A cysteine in a loop marks the edge of an otherwise helical binding site on the target, a NIF system FeS cluster assembly NifU C-terminal domain-containing protein from Candidatus Babeliales. The binder is a helical minibinder of 74 residues. None of its variants has been made or assayed, and every structure and binding effect described here is computed.

Target sequence: MGLVDNNQLLVQVRQELEQMQPYVQSHGGEIELVCVKDYNVVIRLKGACDTCPLSFYTVTFGLEQRLQKTINPAIRIIVED

Starting binder: SSESLKKFAKEVKKHAKEVTEDDMKFMVEILKENGMAEEFLDLLENIEEDEEGEASEEDAKKLIANLREIINEQ

In silico complex, binder last:
């Protein structure tokens, strides 16, 4: 079932990212959406530091689970430097 | 459970001393949304951390107890 076109996919991904921003920002970080290609959602975590490795794993795990559940189970998060 | 959950649990246990209450609440929110809360707790209790030593073990026990409390309250 092909439920989401490219524009709707981007909107839904951005909505889920916005829900993650308060958590990331409370740890001094920020999530940037780089691009979405096929089922690969490429993000960059900015401001992340060695003292916040937990927020990195929590965000990537949580974002992937939410996108897979709400949009498509084939979605994968790719973290870019 | 998926490899993603196991990897997440391993990293959380490794950093147990650094987990804040806000982290735990956010983790519980995600875990309960996906029906993974009990599996996650089981992973935390059973994952071996042979690299970190005994100091992190007590922090891991506190984390598990706090997470379980938050899960049961909600």
């Amino acid at each position: 079932m092909g439920l989401v076109d490219n524009n709707q996919l981007l909107v839904q991904v951005r909505q889920e990212l916005e829900q993650m921003q308060p958590y990331v920002q409370s740890h001094g970080g920020e999530i940037e959406l780089v691009c979405v290609k096929d089922y690969n959602v490429v993000i960059r975590l900015k401001g992340a530091c060695d003292t916040c490795p937990l927020s990195f794993y929590t965000v990537t795990f949580g974002l992937e689970q939410r996108l897979q559940k709400t949009i498509n189970p084939a979605i994968r998060i790719i973290v870019e430097d | 459970s998926s490899e993603s959950l196991k990897k997440f649990a391993k990293e959380v246990k490794k950093h147990a001393k650094e987990v804040t209450e806000d982290d735990m609440k956010f983790m519980v929110e995600i875990l309960k949304e996906n029906g993974m809360a009990e599996e996650f707790l089981d992973l935390l209790e059973n994952i071996e951390e042979d690299e970190e030593g005994e100091a992190s073990e007590e922090d891991a026990k506190k984390l598990i107890a706090n997470l379980r409390e938050i899960i049961n309250e909600q």

At the outset, binder helix 1 lies along target P53, Y57, T58 and F61, while helix 2 reaches from target Y23 and H27 to R66 and K69. The cysteine, target C52, lies just before P53. Each variant is compared with its parent, the best design up to that point.

## V19P/N66L

With V19→P/N66→L, predicted binding is preserved, and the parent stays. Proline in the binder's loop rests on target L54 as valine did, while binder position 66, in helix 4, makes no lasting target contact in either form. Binder D23 loses its hydrogen bonds to target Y23 and H27, perhaps offset by new contacts from helix 1 to target Y57.

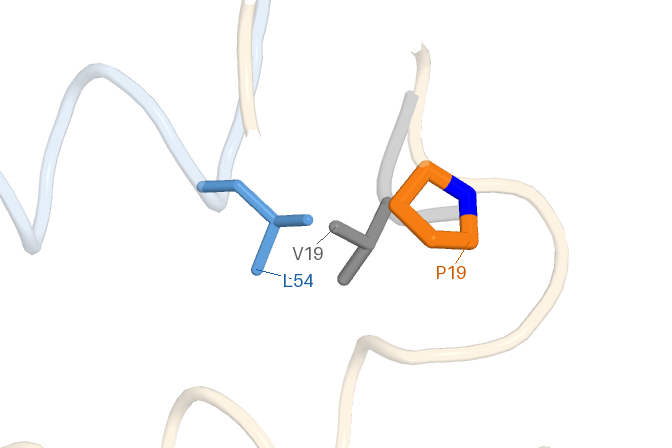
V19→P beside target L54, with the old binder laid onto the new pose, the old side chain gray, the new one orange and the target's residues blue. The close-ups each come from a single predicted structure, whose polar contacts are dashed; the discussion ignores those that don't recur across predictions.

## D22E/E33W

In the computational screen, D22→E/E33→W is predicted to strengthen binding, and both changes are carried forward. In helix 2, binder E33 formed a salt bridge with target R66. Tryptophan instead spreads over target Q19, M20, Y23 and R66, with a backbone hydrogen bond to R66. Position 22 only grazes the target before and after. Burial of the large ring is the likelier source of the gain, although this pair cannot separate the two changes.

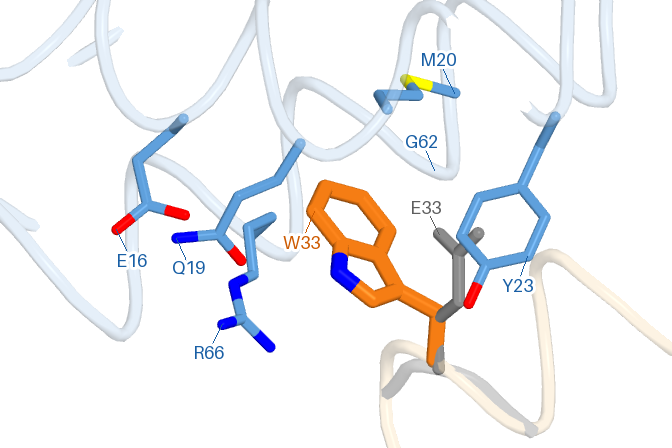
E33→W among target Q19, M20, Y23 and R66, with the old binder laid onto the new pose.

## S4L

Under S4→L, modelled binding is essentially unaffected, and serine is retained. Leucine extends this helix 1 contact from target F61 to E64 and Q65, but binder M36 loses its hold on F61. The added packing may simply replace what is lost.

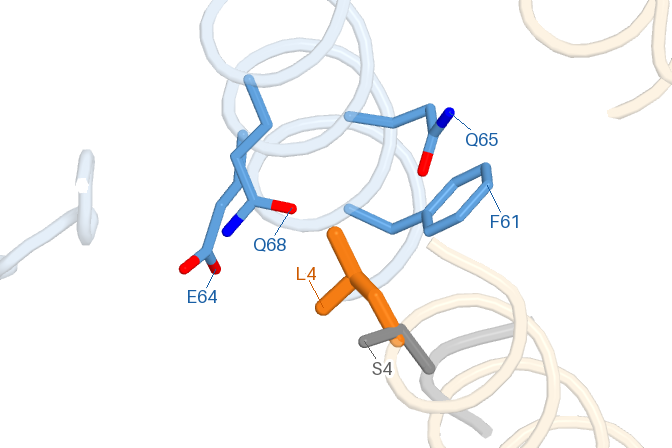
S4→L beside target F61, E64, Q65 and Q68.

## F26I

The binder bearing F26→I is predicted to engage the target less tightly than the parent does, and is set aside. From helix 2, binder F26 fills a pocket lined by target Y23, V24, H27, S55, T58 and V59. Isoleucine reaches only H27 and S55. Hydrophobicity alone seems insufficient, since a short, branched side chain cannot span the pocket as a flat ring does.

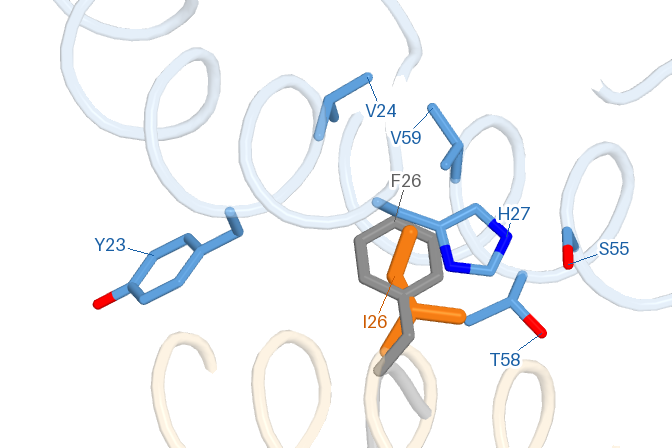
F26→I among target Y23, V24, H27, S55, T58 and V59.

## F8V

The F8→V variant falls far below the parent in computed binding and is discarded. In helix 1, the phenylalanine lies against target Y57, T58 and F61, whereas valine touches only F61. Binder F26 also loses contact with target T58, suggesting that the ring at position 8 supports packing beyond its own.

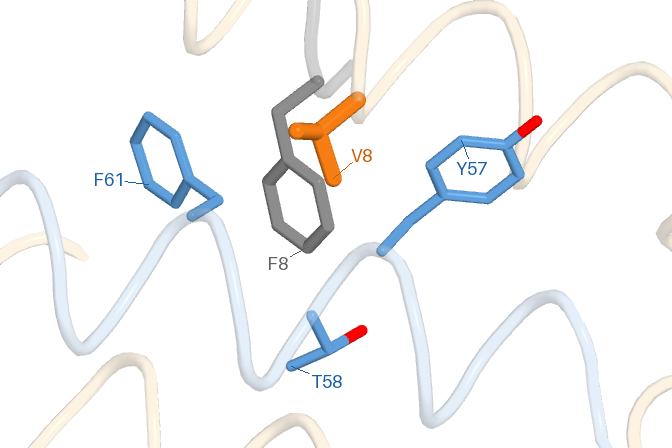
F8→V beside target Y57, T58 and F61.

## F26Q/M36Q

The calculations indicate that F26→Q/M36→Q strongly disfavors complex formation, so neither change is kept. The parent's F26 occupies the pocket by target Y23, and its M36, in helix 3, covers target F61 and Q65. The variant cannot be placed reliably on the target, so its contacts are unknown. Replacing both greasy side chains with polar amides plausibly removes too much hydrophobic burial.

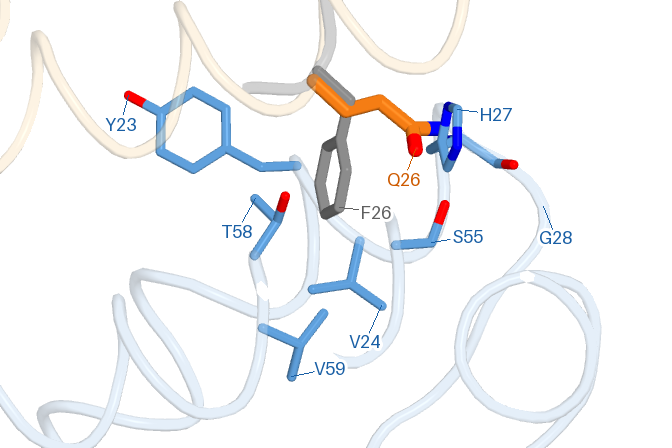
F26→Q near target Y23, V24, H27 and T58, with the variant laid onto the earlier design's pose.

## F8Y/E11A

With F8→Y/E11→A, predicted binding is enhanced, and this variant becomes the parent. Tyrosine keeps the ring's packing against target Y57, T58 and F61 and adds a hydrogen bond to T58. Alanine, a turn further along helix 1, still touches target Y57 without the glutamate's charge. The new bond, the loss of charge beside an aromatic ring, or both could account for the gain.

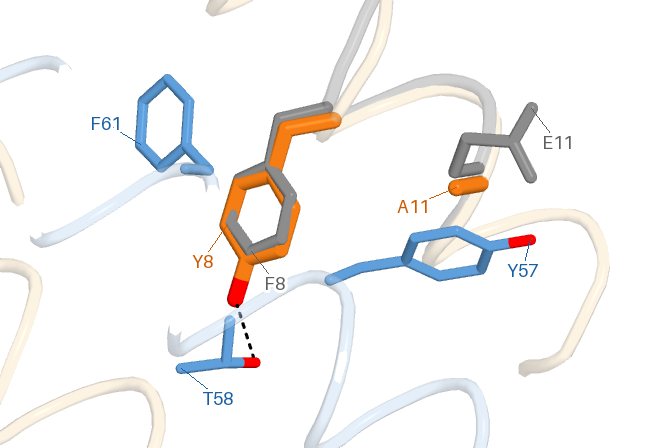
F8→Y/E11→A against target Y57, T58 and F61.

## E22N/F26S

The screen predicts that E22→N/F26→S greatly weakens binding, and the parent stands. Serine merely brushes target Y23 and H27, vacating the pocket, while asparagine loses the glutamate's faint contact with H27. Binder I30 and W33 also shed packing on target M20 and Y23, respectively. The missing ring is the probable cause, in keeping with the result for isoleucine.

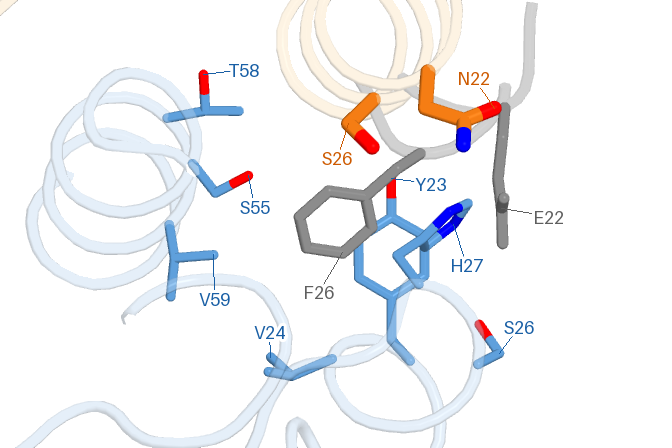
E22→N/F26→S near target Y23, V24, H27, S55, T58 and V59.

## E22D/W33E

Under E22→D/W33→E, modelled binding is far worse, and this return to the starting residues is rejected. Glutamate restores the salt bridge to target R66 but abandons the tryptophan's packing on target Q19, M20 and Y23. Aspartate makes no persistent contact, and binder I30 also comes away from target M20 and Y23. An exposed charge pair appears to be a poor substitute for a buried ring.

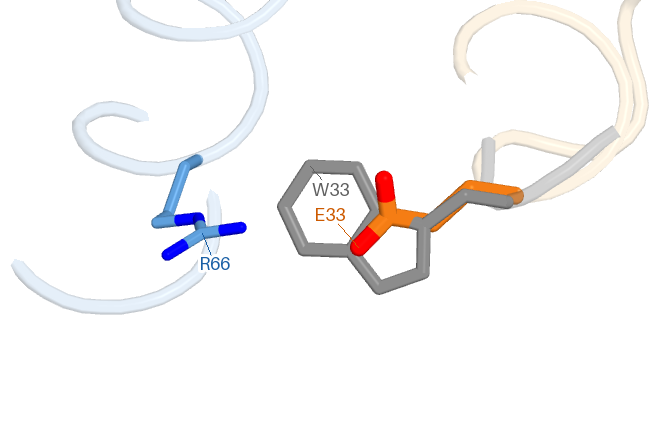
W33→E beside target R66, with the old binder laid onto the new pose.

## F26M/W33E

The binder bearing F26→M/W33→E is expected to hold the target less tightly than the parent does, and is not retained. Methionine keeps the phenylalanine's contacts with target Y23 and T58 but misses V24, H27 and V59. Glutamate again trades broad packing for a salt bridge to target R66, now with a backbone hydrogen bond to K69. The penalty is milder than in the previous variant despite the loss of both rings, which the contacts do not readily explain.

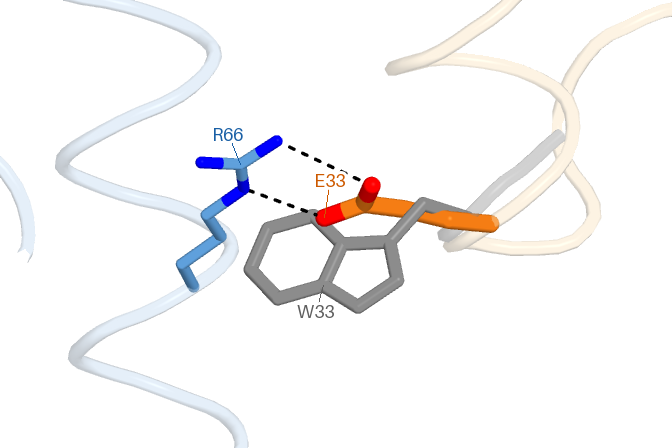
W33→E near target R66, with the old binder laid onto the new pose.

## L5A

The L5→A variant parallels the parent in computed binding, so leucine stays. Alanine in helix 1 still touches target F61, suggesting that the rest of the leucine side chain contributes little.

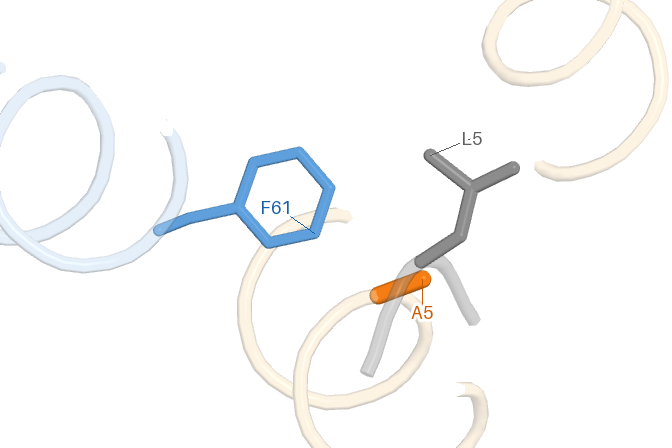
L5→A beside target F61.

## W33Q

According to the calculations, W33→Q strongly disfavors complex formation, and tryptophan is kept. Glutamine offers a hydrogen bond to target Y23 in place of packing across Q19, M20, Y23 and R66. Binder F26 and I30 lose contacts as well. Made alone, this change isolates the importance of W33, whose broad surface probably helps seat helix 2.

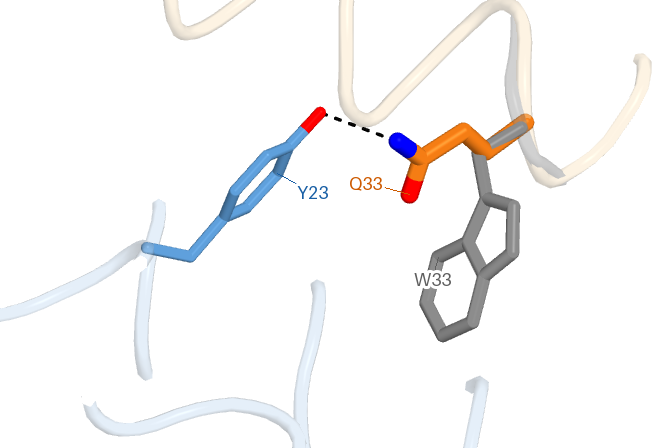
W33→Q beside target Y23, with the old binder laid onto the new pose.

## V19A

With V19→A, predicted binding improves, and the change passes into the parent. The smaller loop residue only skims target L54, on which valine rested, while binder H15 gains packing on target P53. Removing bulk may let the end of helix 1 settle closer, though the contacts explain the gain only weakly.

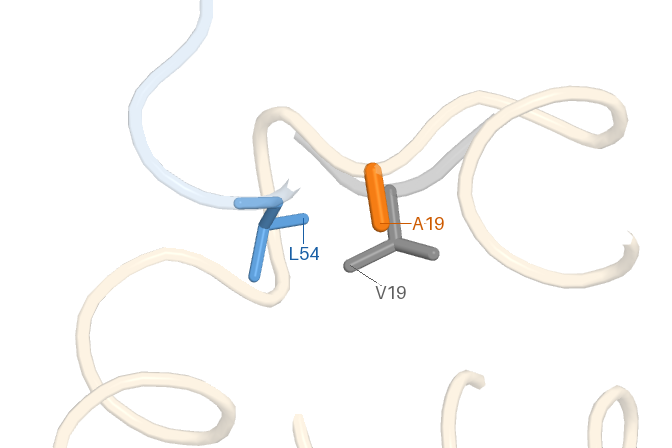
V19→A beside target L54.

## D23S/N34Q

In the screen, D23→S/N34→Q is predicted to weaken binding, and the pair is dropped. Both changes lie in helix 2, where position 23 stays only lightly in touch with target C52, L54 and S55. Binder N34 packs against target R66 and hydrogen-bonds to the backbone at G62 and R66, whereas glutamine engages only G62. Binder W33 also loses its backbone bond to R66. The longer amide may fit less well, but the serine could share responsibility.

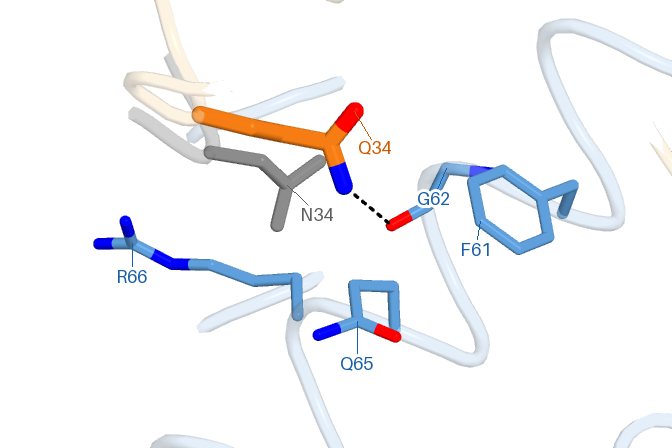
N34→Q near target F61, G62, Q65 and R66.

## S4W/I30L

Under S4→W/I30→L, modelled binding is much worse, leaving the parent in place. Tryptophan reaches beyond target F61 to F56, Y57, T60 and V79 and hydrogen-bonds to the backbone of I77. In helix 2, leucine retains the isoleucine's contacts with target M20 and T58 but loses Y23. The wider footprint does not explain so large a decline, which could reflect a displaced helix 1, a poorer fit at position 30, or both.

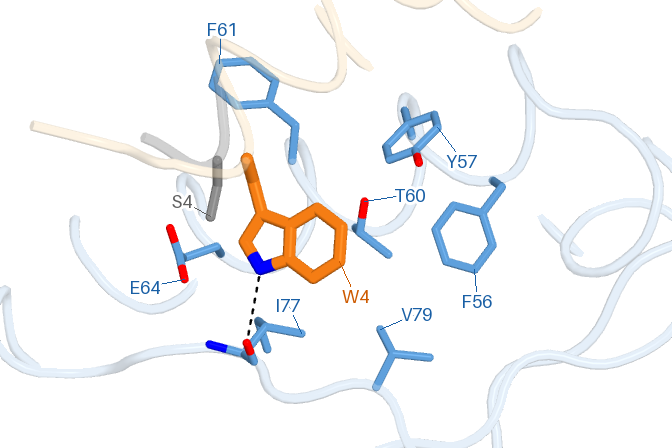
S4→W among target F56, Y57, T60, F61, I77 and V79, with the old binder laid onto the new pose.

## I30N

The binder bearing I30→N is predicted to engage the target far less tightly than the parent does, and is discarded. Asparagine still touches target Y23 and T58 and forms backbone-mediated hydrogen bonds with both, but loses M20. Binder W33 also pulls away from target Q19 and Y23. The new bonds probably cannot repay the cost of burying an amide where isoleucine fitted a hydrophobic surface.

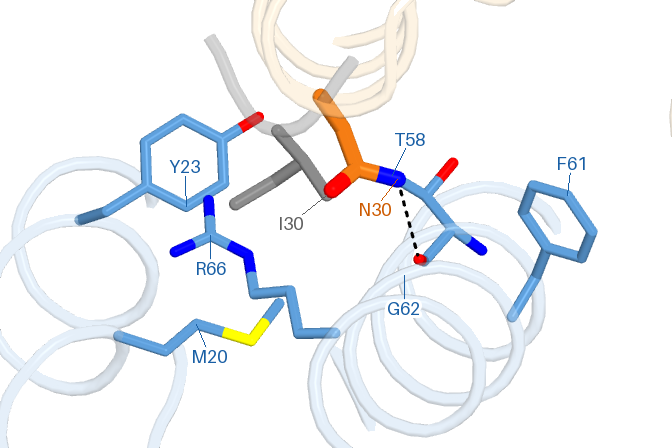
I30→N among target M20, Y23, T58 and G62.

## A19G/M27Y

The A19→G/M27→Y variant greatly underperforms the parent in computed binding and is not adopted. Glycine gives up the loop's light contact with target L54. Tyrosine in helix 2 touches both target L54 and T58, where methionine touched T58 alone, and binder N34 loses packing on target R66. The contacts leave the size of the loss unexplained, though a floppier loop or a crowded ring is a possible cause.

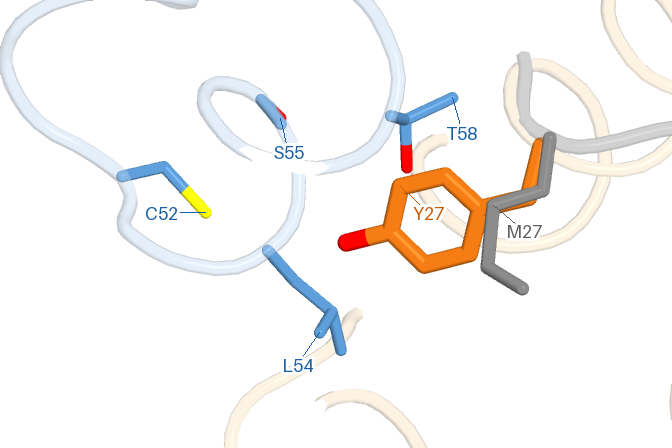
M27→Y near target C52, L54, S55 and T58.

## M27L/E29D

The calculations indicate that M27→L/E29→D is roughly neutral toward complex formation, so the parent is unchanged. Leucine makes only glancing contact with target L54 and T58, in place of methionine's packing on T58. Aspartate lies against target Y23 as glutamate did. Both helix 2 positions appear to tolerate conservative replacement.

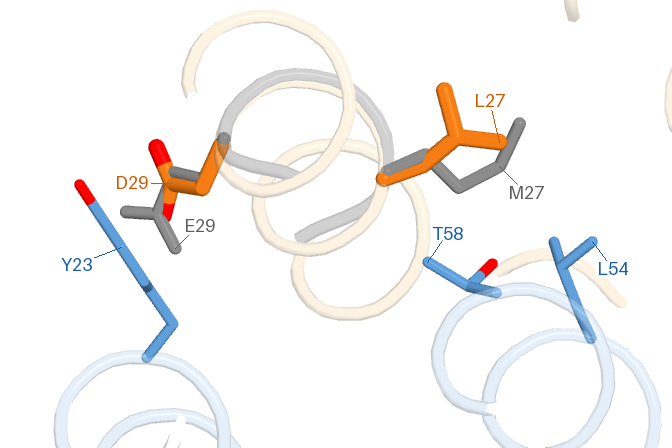
M27→L/E29→D beside target Y23, L54 and T58.

## A11V/E29R

With A11→V/E29→R, predicted binding is maintained, and neither change is taken up. Valine keeps the alanine's contact with target Y57, and arginine keeps the glutamate's contact with target Y23. Binder W33 loses packing on Y23 but gains a hydrogen bond to target Q19. Tolerance of the reversal suggests that charge at binder position 29 matters little.

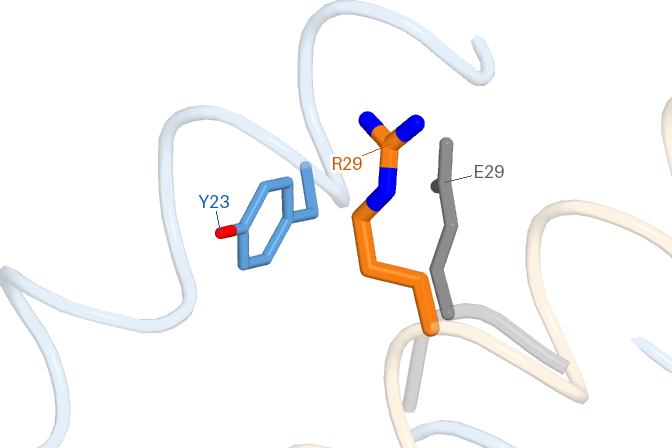
E29→R beside target Y23.

## What the target favors

The best design is the V19→A variant, carrying F8→Y/E11→A/V19→A/D22→E/E33→W relative to the start. Its predicted binding is far better than the starting binder's, and its interface is modelled with confidence.

Final binder: SSESLKKYAKAVKKHAKEATEEDMKFMVEILKWNGMAEEFLDLLENIEEDEEGEASEEDAKKLIANLREIINEQ

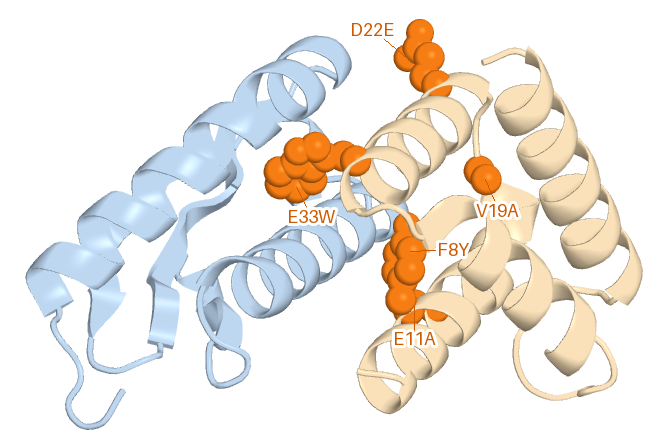
The final complex, with the target pale blue, the binder pale orange and the side chains that differ from the start as orange spheres.

The predictions favor an interface built on aromatic side chains at binder positions 8, 26 and 33. Position 8 needs a ring against target Y57, T58 and F61, with tyrosine also able to hydrogen-bond to T58. Position 26 favors phenylalanine in the pocket formed by target Y23, V24, H27, S55, T58 and V59. Position 33 favors tryptophan across target Q19, M20, Y23 and R66. Between the latter two rings, isoleucine at position 30 suits target M20, Y23 and T58.

Around this core, the models favor alanine at binder position 19 and, less certainly, asparagine at 34 and a small nonpolar residue at 11. Binder positions 5 and 29 appear permissive, and positions 4 and 27 accept leucine, although variants with aromatic rings there fare poorly in combination with other changes. Above all, the predictions argue against shrinking the core side chains or trading their packing for a salt bridge or an amide's hydrogen bonds.